The target is the REM-1 domain of protein kinase C-like 1 from Candida albicans.

Target sequence: STSQPSQQQNPEQVVNDIRQKIEKERKIIQGFNDVKRNTNNPEVIQKWKSKIIESQSMIDYYQETMNKLTRQMQR

Starting nanobody, numbered sequentially rather than by an antibody scheme: EVQLVESGGGLVQAGGSLRLSCAASGFTFSSYDMGWYRQAPGKQRVVVASITTGGTASYPDSVKGRFTISRDNAKNTVYLQMNSLKPEDTAVYYCAKLDFDGFPFTIHWGQGTQVTVSS

All structures and binding effects described here are computed predictions, not experimental measurements.

The first variant carries S58T in the binder's CDR2. S58 has no assignable target partners, because the starting design has no reliable position on the target. The predicted effect is about neutral. The variant cannot be placed reliably either, so one extra methyl group here seems too little to establish an interface. The starting design remains the template, the running best on which each new variant is built.

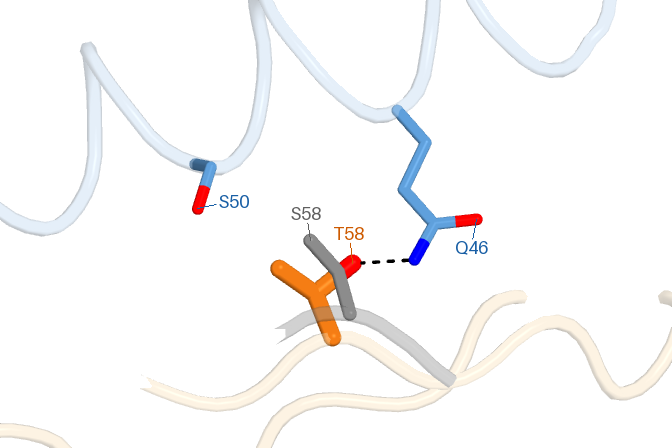
S58T beside target Q46 and S50, with the old side chain in gray, the new one in orange and the target's residues in blue. Throughout, dashed lines are the polar contacts of just the one model drawn; the text counts only contacts that most of the models share.

L98F exchanges a CDR3 leucine, also without defined contacts, for an aromatic residue. This has a neutral predicted effect, and the variant fares as poorly as the template. The larger hydrophobic side chain brings no settled binding mode and is not kept.

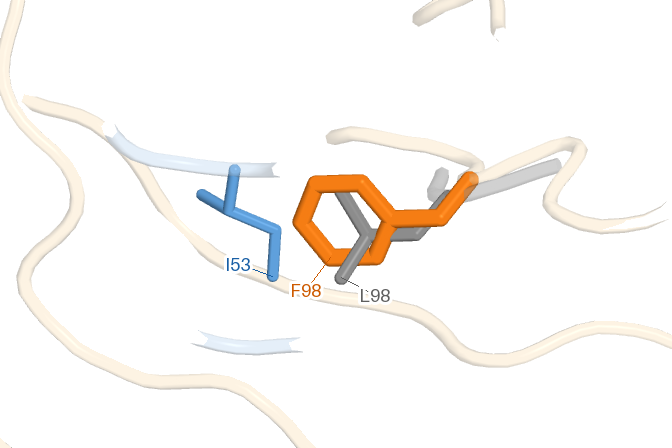
L98F shown with target I53.

F100I makes the opposite kind of change in CDR3, from an aromatic ring with no assignable partners to a branched aliphatic chain. The predicted effect is again neutral, and the template stays. With neither design convincingly docked, the comparison says little about what position 100 prefers.

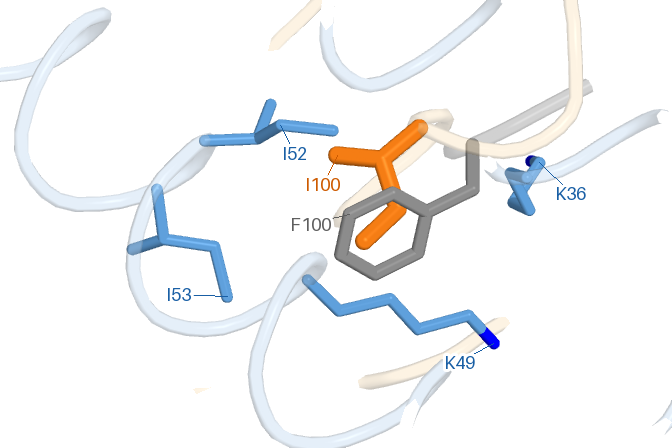
F100I with target K36, K49, I52 and I53.

F105P puts proline in place of another CDR3 phenylalanine whose contacts are undefined. Predicted binding is unchanged and still poor. Proline restricts the backbone of a loop, but that restriction yields no dependable placement here, and F105 is retained.

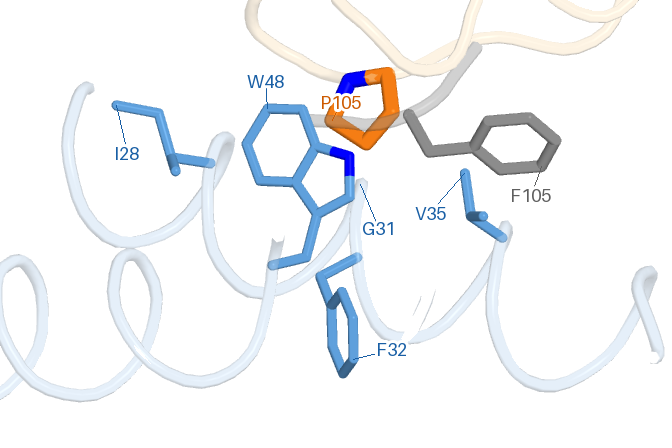
F105P, with the old binder overlaid on the new pose, near target I28, G31, F32, V35 and W48.

S50F replaces a small serine in the binder's CDR2, likewise without known partners, with phenylalanine. The predicted effect is positive. The nanobody now takes a defined position, with F50 lying against target Q46, K49, S50 and I53. These residues fall on one face of a helix, and the ring probably spans a gap that serine cannot, covering I53 and the aliphatic parts of Q46 and K49. The S50F variant becomes the template.

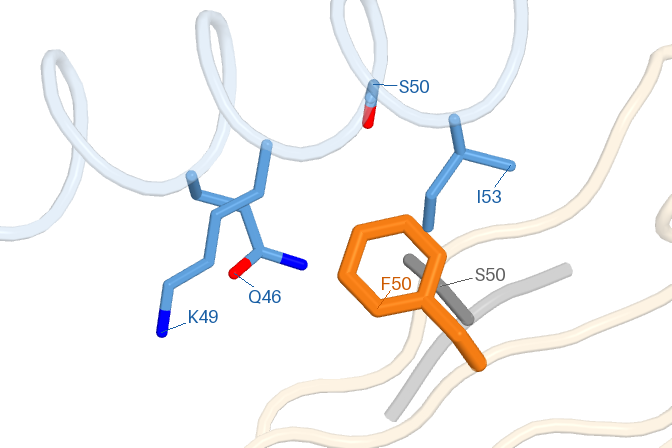
Binder S50F with target Q46, K49, S50 and I53.

D33E lengthens a CDR1 aspartate that forms a salt bridge with target K49. Its predicted effect is negative. Although the charge is conserved, the variant loses its well-defined placement. The salt bridge may depend on the shorter reach of aspartate, with one more methylene displacing the carboxylate or crowding its neighbors. The template keeps D33.

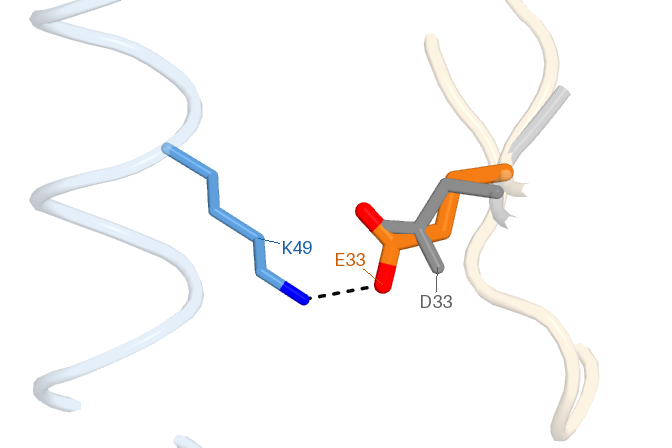
D33E shown with target K49.

F50R puts arginine in place of the CDR2 ring that rests on target Q46, K49, S50 and I53. On balance, the predicted effect is neutral. R50 hydrogen-bonds to target Q46 and S50 and still lies against I53, while framework contacts disappear between binder Y37 and target I53 and between binder Q44 and target Y61. The polar gains may offset the lost packing. Since both arginine and phenylalanine serve here, reaching the helix seems to matter more than aromaticity. F50 stays in the template.

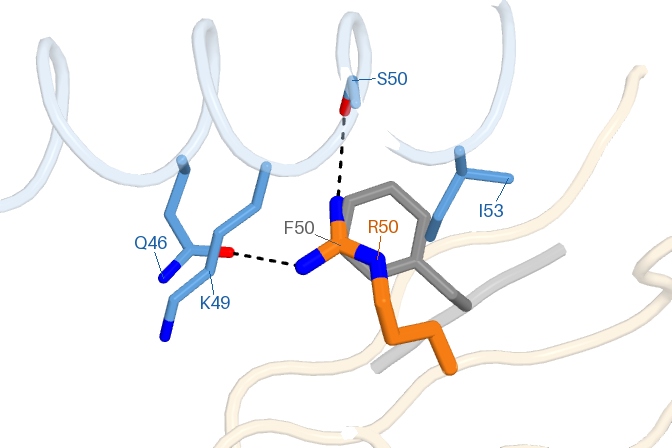
Binder F50R beside target Q46, K49, S50 and I53.

F100Y adds a hydroxyl to a CDR3 ring that, in this template, sits among target F32, K49, I52 and I53. The substitution has essentially no predicted effect. Y100 keeps the same partners, and elsewhere binder S58 meets target Q46 while binder L98 and F105 settle against target I53. This arrangement apparently accommodates the hydroxyl, but the added contacts bring no clear benefit and the template is unchanged.

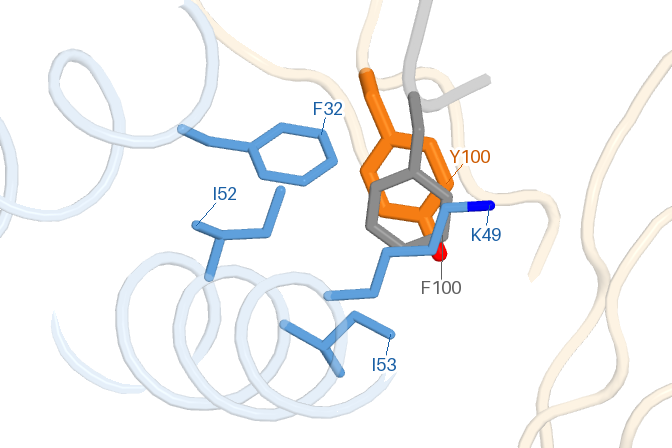
F100Y with target F32, K49, I52 and I53.

L98W enlarges a CDR3 leucine that only grazes target I53. The predicted effect is strongly negative. No reliable complex remains, so the contacts of W98 cannot be read. One plausible explanation is that the indole is too bulky for the available space and displaces CDR3: a residue with little target contact does not necessarily have room to grow. L98 is retained.

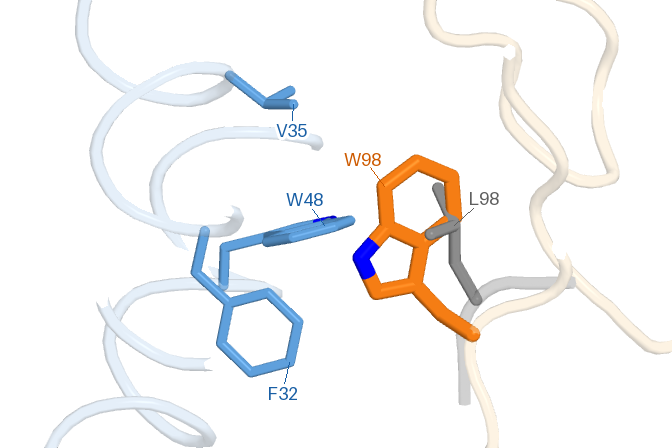
L98W, with the old binder overlaid on the new pose, near target F32, V35 and W48.

F100W brings tryptophan to the CDR3 site that contacts target F32, K49, I52 and I53. Here the predicted effect is about neutral. W100 holds on to target K49, I52 and I53 and trades F32 for W48. In CDR2, binder T56 and A57 gain backbone hydrogen bonds with target Q46, and binder S58 leans on the same glutamine. The largely hydrophobic patch seems to accept a bigger ring without rewarding it, and the substitution is not carried forward.

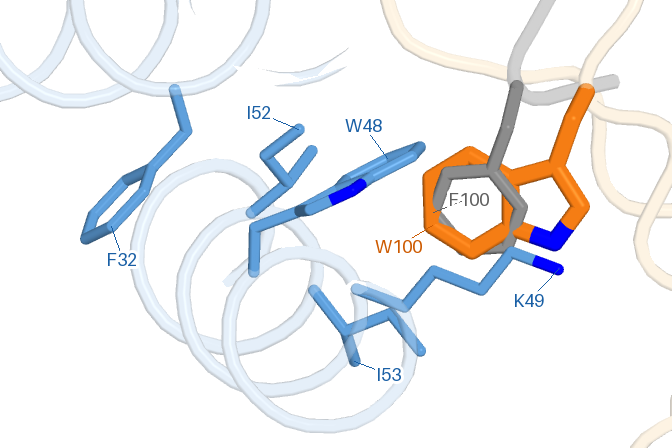
F100W among target F32, W48, K49, I52 and I53.

F100H swaps the same phenyl ring, with its contacts to target F32, K49, I52 and I53, for an imidazole. A large negative effect is predicted. The binder no longer has a settled position on the target. Histidine is aromatic, but it is smaller and more polar than phenylalanine, tyrosine or tryptophan, which suggests that the patch needs a broad nonpolar face. The template keeps F100.

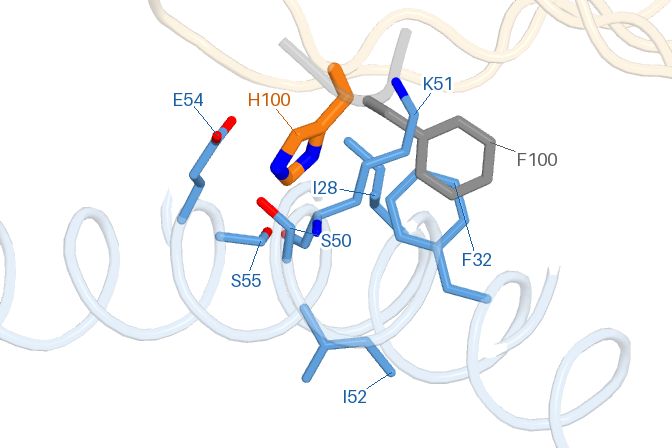
F100H, with the old binder overlaid on the new pose, near target I28, F32, S50, K51, I52, E54 and S55.

F103H makes the same chemical change at a CDR3 residue that rests against target N33. The predicted effect is close to neutral. H103 has no persistent partner, and binder F100 loses touch with target F32. Meanwhile, binder T56 gains a backbone hydrogen bond with target Q46, and binder S58 contacts that glutamine and hydrogen-bonds to target S50. Position 103 appears less demanding than position 100, although the CDR2 gains could be masking a small loss. F103 stays.

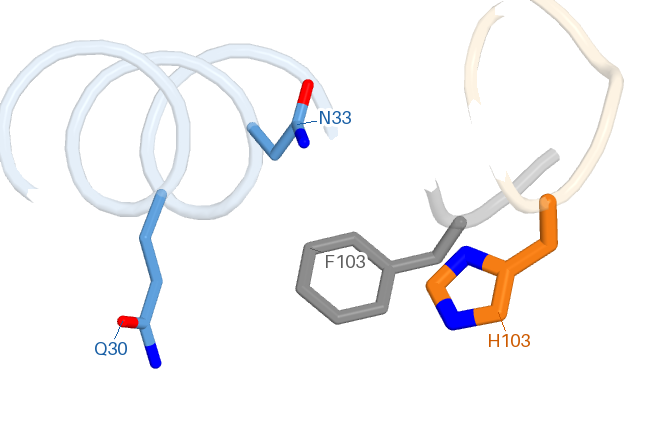
F103H shown with target Q30 and N33.

F100Q introduces a flexible amide side chain where the CDR3 phenylalanine meets target F32, K49, I52 and I53. Its predicted effect is strongly negative, and the template stands. As with histidine, the complex cannot be modelled with confidence. A polar side chain is probably a poor cover for the target's isoleucines, which offer it no side-chain hydrogen bonds in return for the water it would shed.

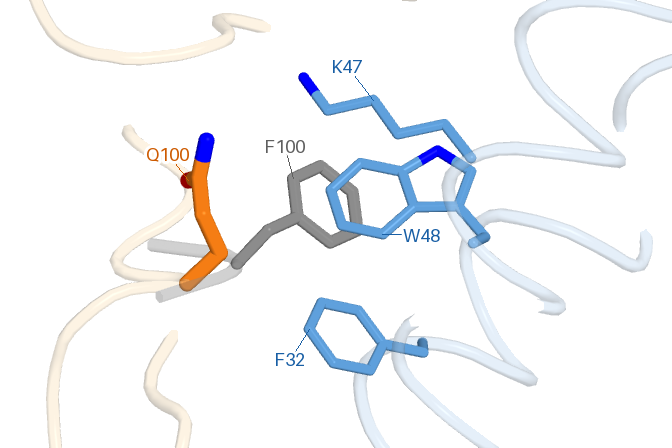
F100Q, with the old binder overlaid on the new pose, near target F32, K47 and W48.

T52N changes a CDR2 threonine that makes only marginal contact with target Q46 and K49. For this variant the predicted effect is positive. N52 lies against Q46 and hydrogen-bonds to it, and binder T56 adds a backbone hydrogen bond with the same residue. Asparagine carries its polar atoms farther from the backbone than threonine does, which likely lets it pair with the glutamine's amide. The template is now S50F+T52N.

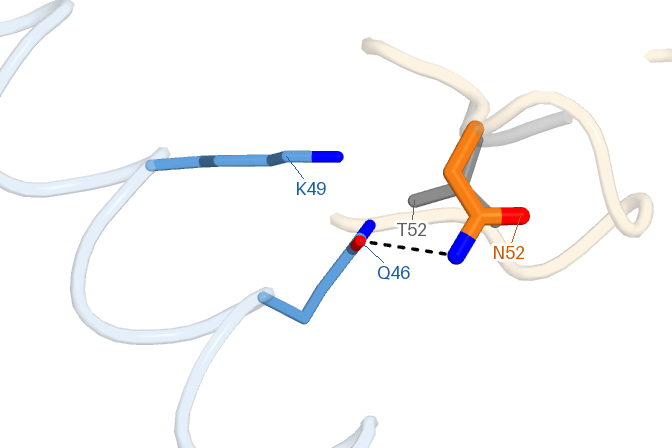
Binder T52N with target Q46 and K49.

P104Y replaces a CDR3 proline that has no lasting contact with the target. The substitution has a positive predicted effect. Y104 has no lasting contact either, so the contacts do not explain the gain. Removing proline might let the loop adopt a more suitable shape, but that is conjecture. The template becomes S50F+T52N+P104Y.

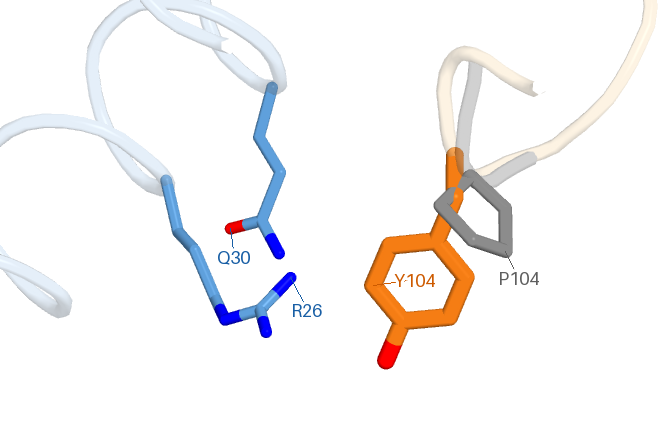
P104Y shown with target R26 and Q30.

F100Y is tried on this updated template, where F100 in CDR3 sits against target K49, I52 and I53 and makes a backbone hydrogen bond with target K36. The predicted effect is strongly negative. Y100 contacts target F32, K49 and I52, but loses I53 and the bond with K36. Elsewhere, binder L98 meets target I53, binder G102 forms a backbone hydrogen bond with target N33, and binder F103 rests on that asparagine. The loop may now sit in a way that cannot take the hydroxyl without shifting. The same substitution is neutral before T52N and P104Y are present, so tolerance on one template need not transfer to another. F100 is retained.

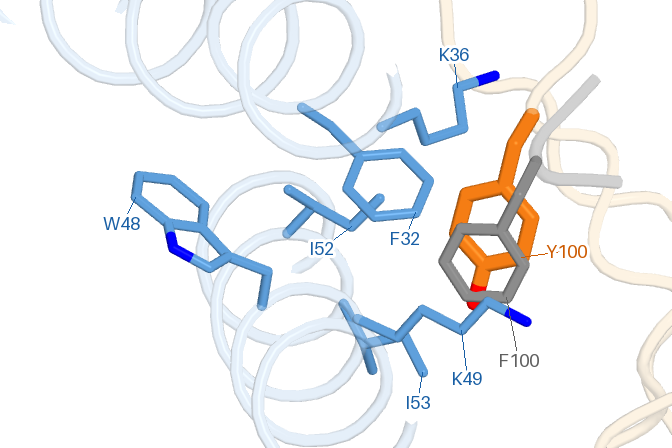
F100Y among target F32, K36, W48, K49, I52 and I53.

The best design overall is S50F+T52N+P104Y. Relative to the starting nanobody its predicted effect is strongly positive, although confidence in the modelled interface is only moderate.

Final sequence: EVQLVESGGGLVQAGGSLRLSCAASGFTFSSYDMGWYRQAPGKQRVVVAFINTGGTASYPDSVKGRFTISRDNAKNTVYLQMNSLKPEDTAVYYCAKLDFDGFYFTIHWGQGTQVTVSS

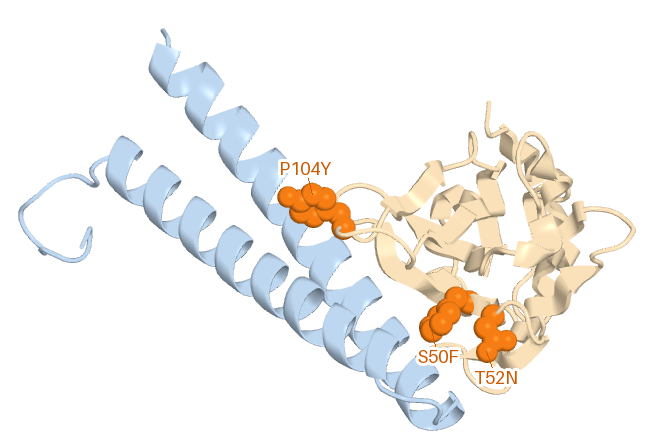
The whole final complex, with the target in pale blue, the binder in pale orange and the side chains of S50F+T52N+P104Y as orange spheres.

Against this target, the predictions favor a binder that covers the helical surface around target K49, I52 and I53 with large side chains and surrounds them with polar contacts. Binder position 50 needs enough reach to meet the helix, which phenylalanine and arginine provide about equally well. Position 100 favors a hydrophobic aromatic ring, most dependably phenylalanine. In the final model, binder V47 also covers target I53, and binder F105 lies across target I52, I53 and Q56.

Around that center, the predictions favor asparagine at binder position 52, which joins T56 and S58 in hydrogen bonding to target Q46, and aspartate at position 33 to pair with target K49. Tyrosine is preferred to proline at binder position 104, for reasons that remain unclear. Binder D101 forms a salt bridge with target K36, and framework Q44 contacts target Y61 and hydrogen-bonds to the backbone of target S57, though no variant tests either binder position. Binder F103 touches target Q30 and appears more replaceable.

The changes to avoid, according to the predictions, are glutamate at binder position 33, tryptophan at 98, and histidine or glutamine at 100, as well as tyrosine at 100 once N52 and Y104 are in place.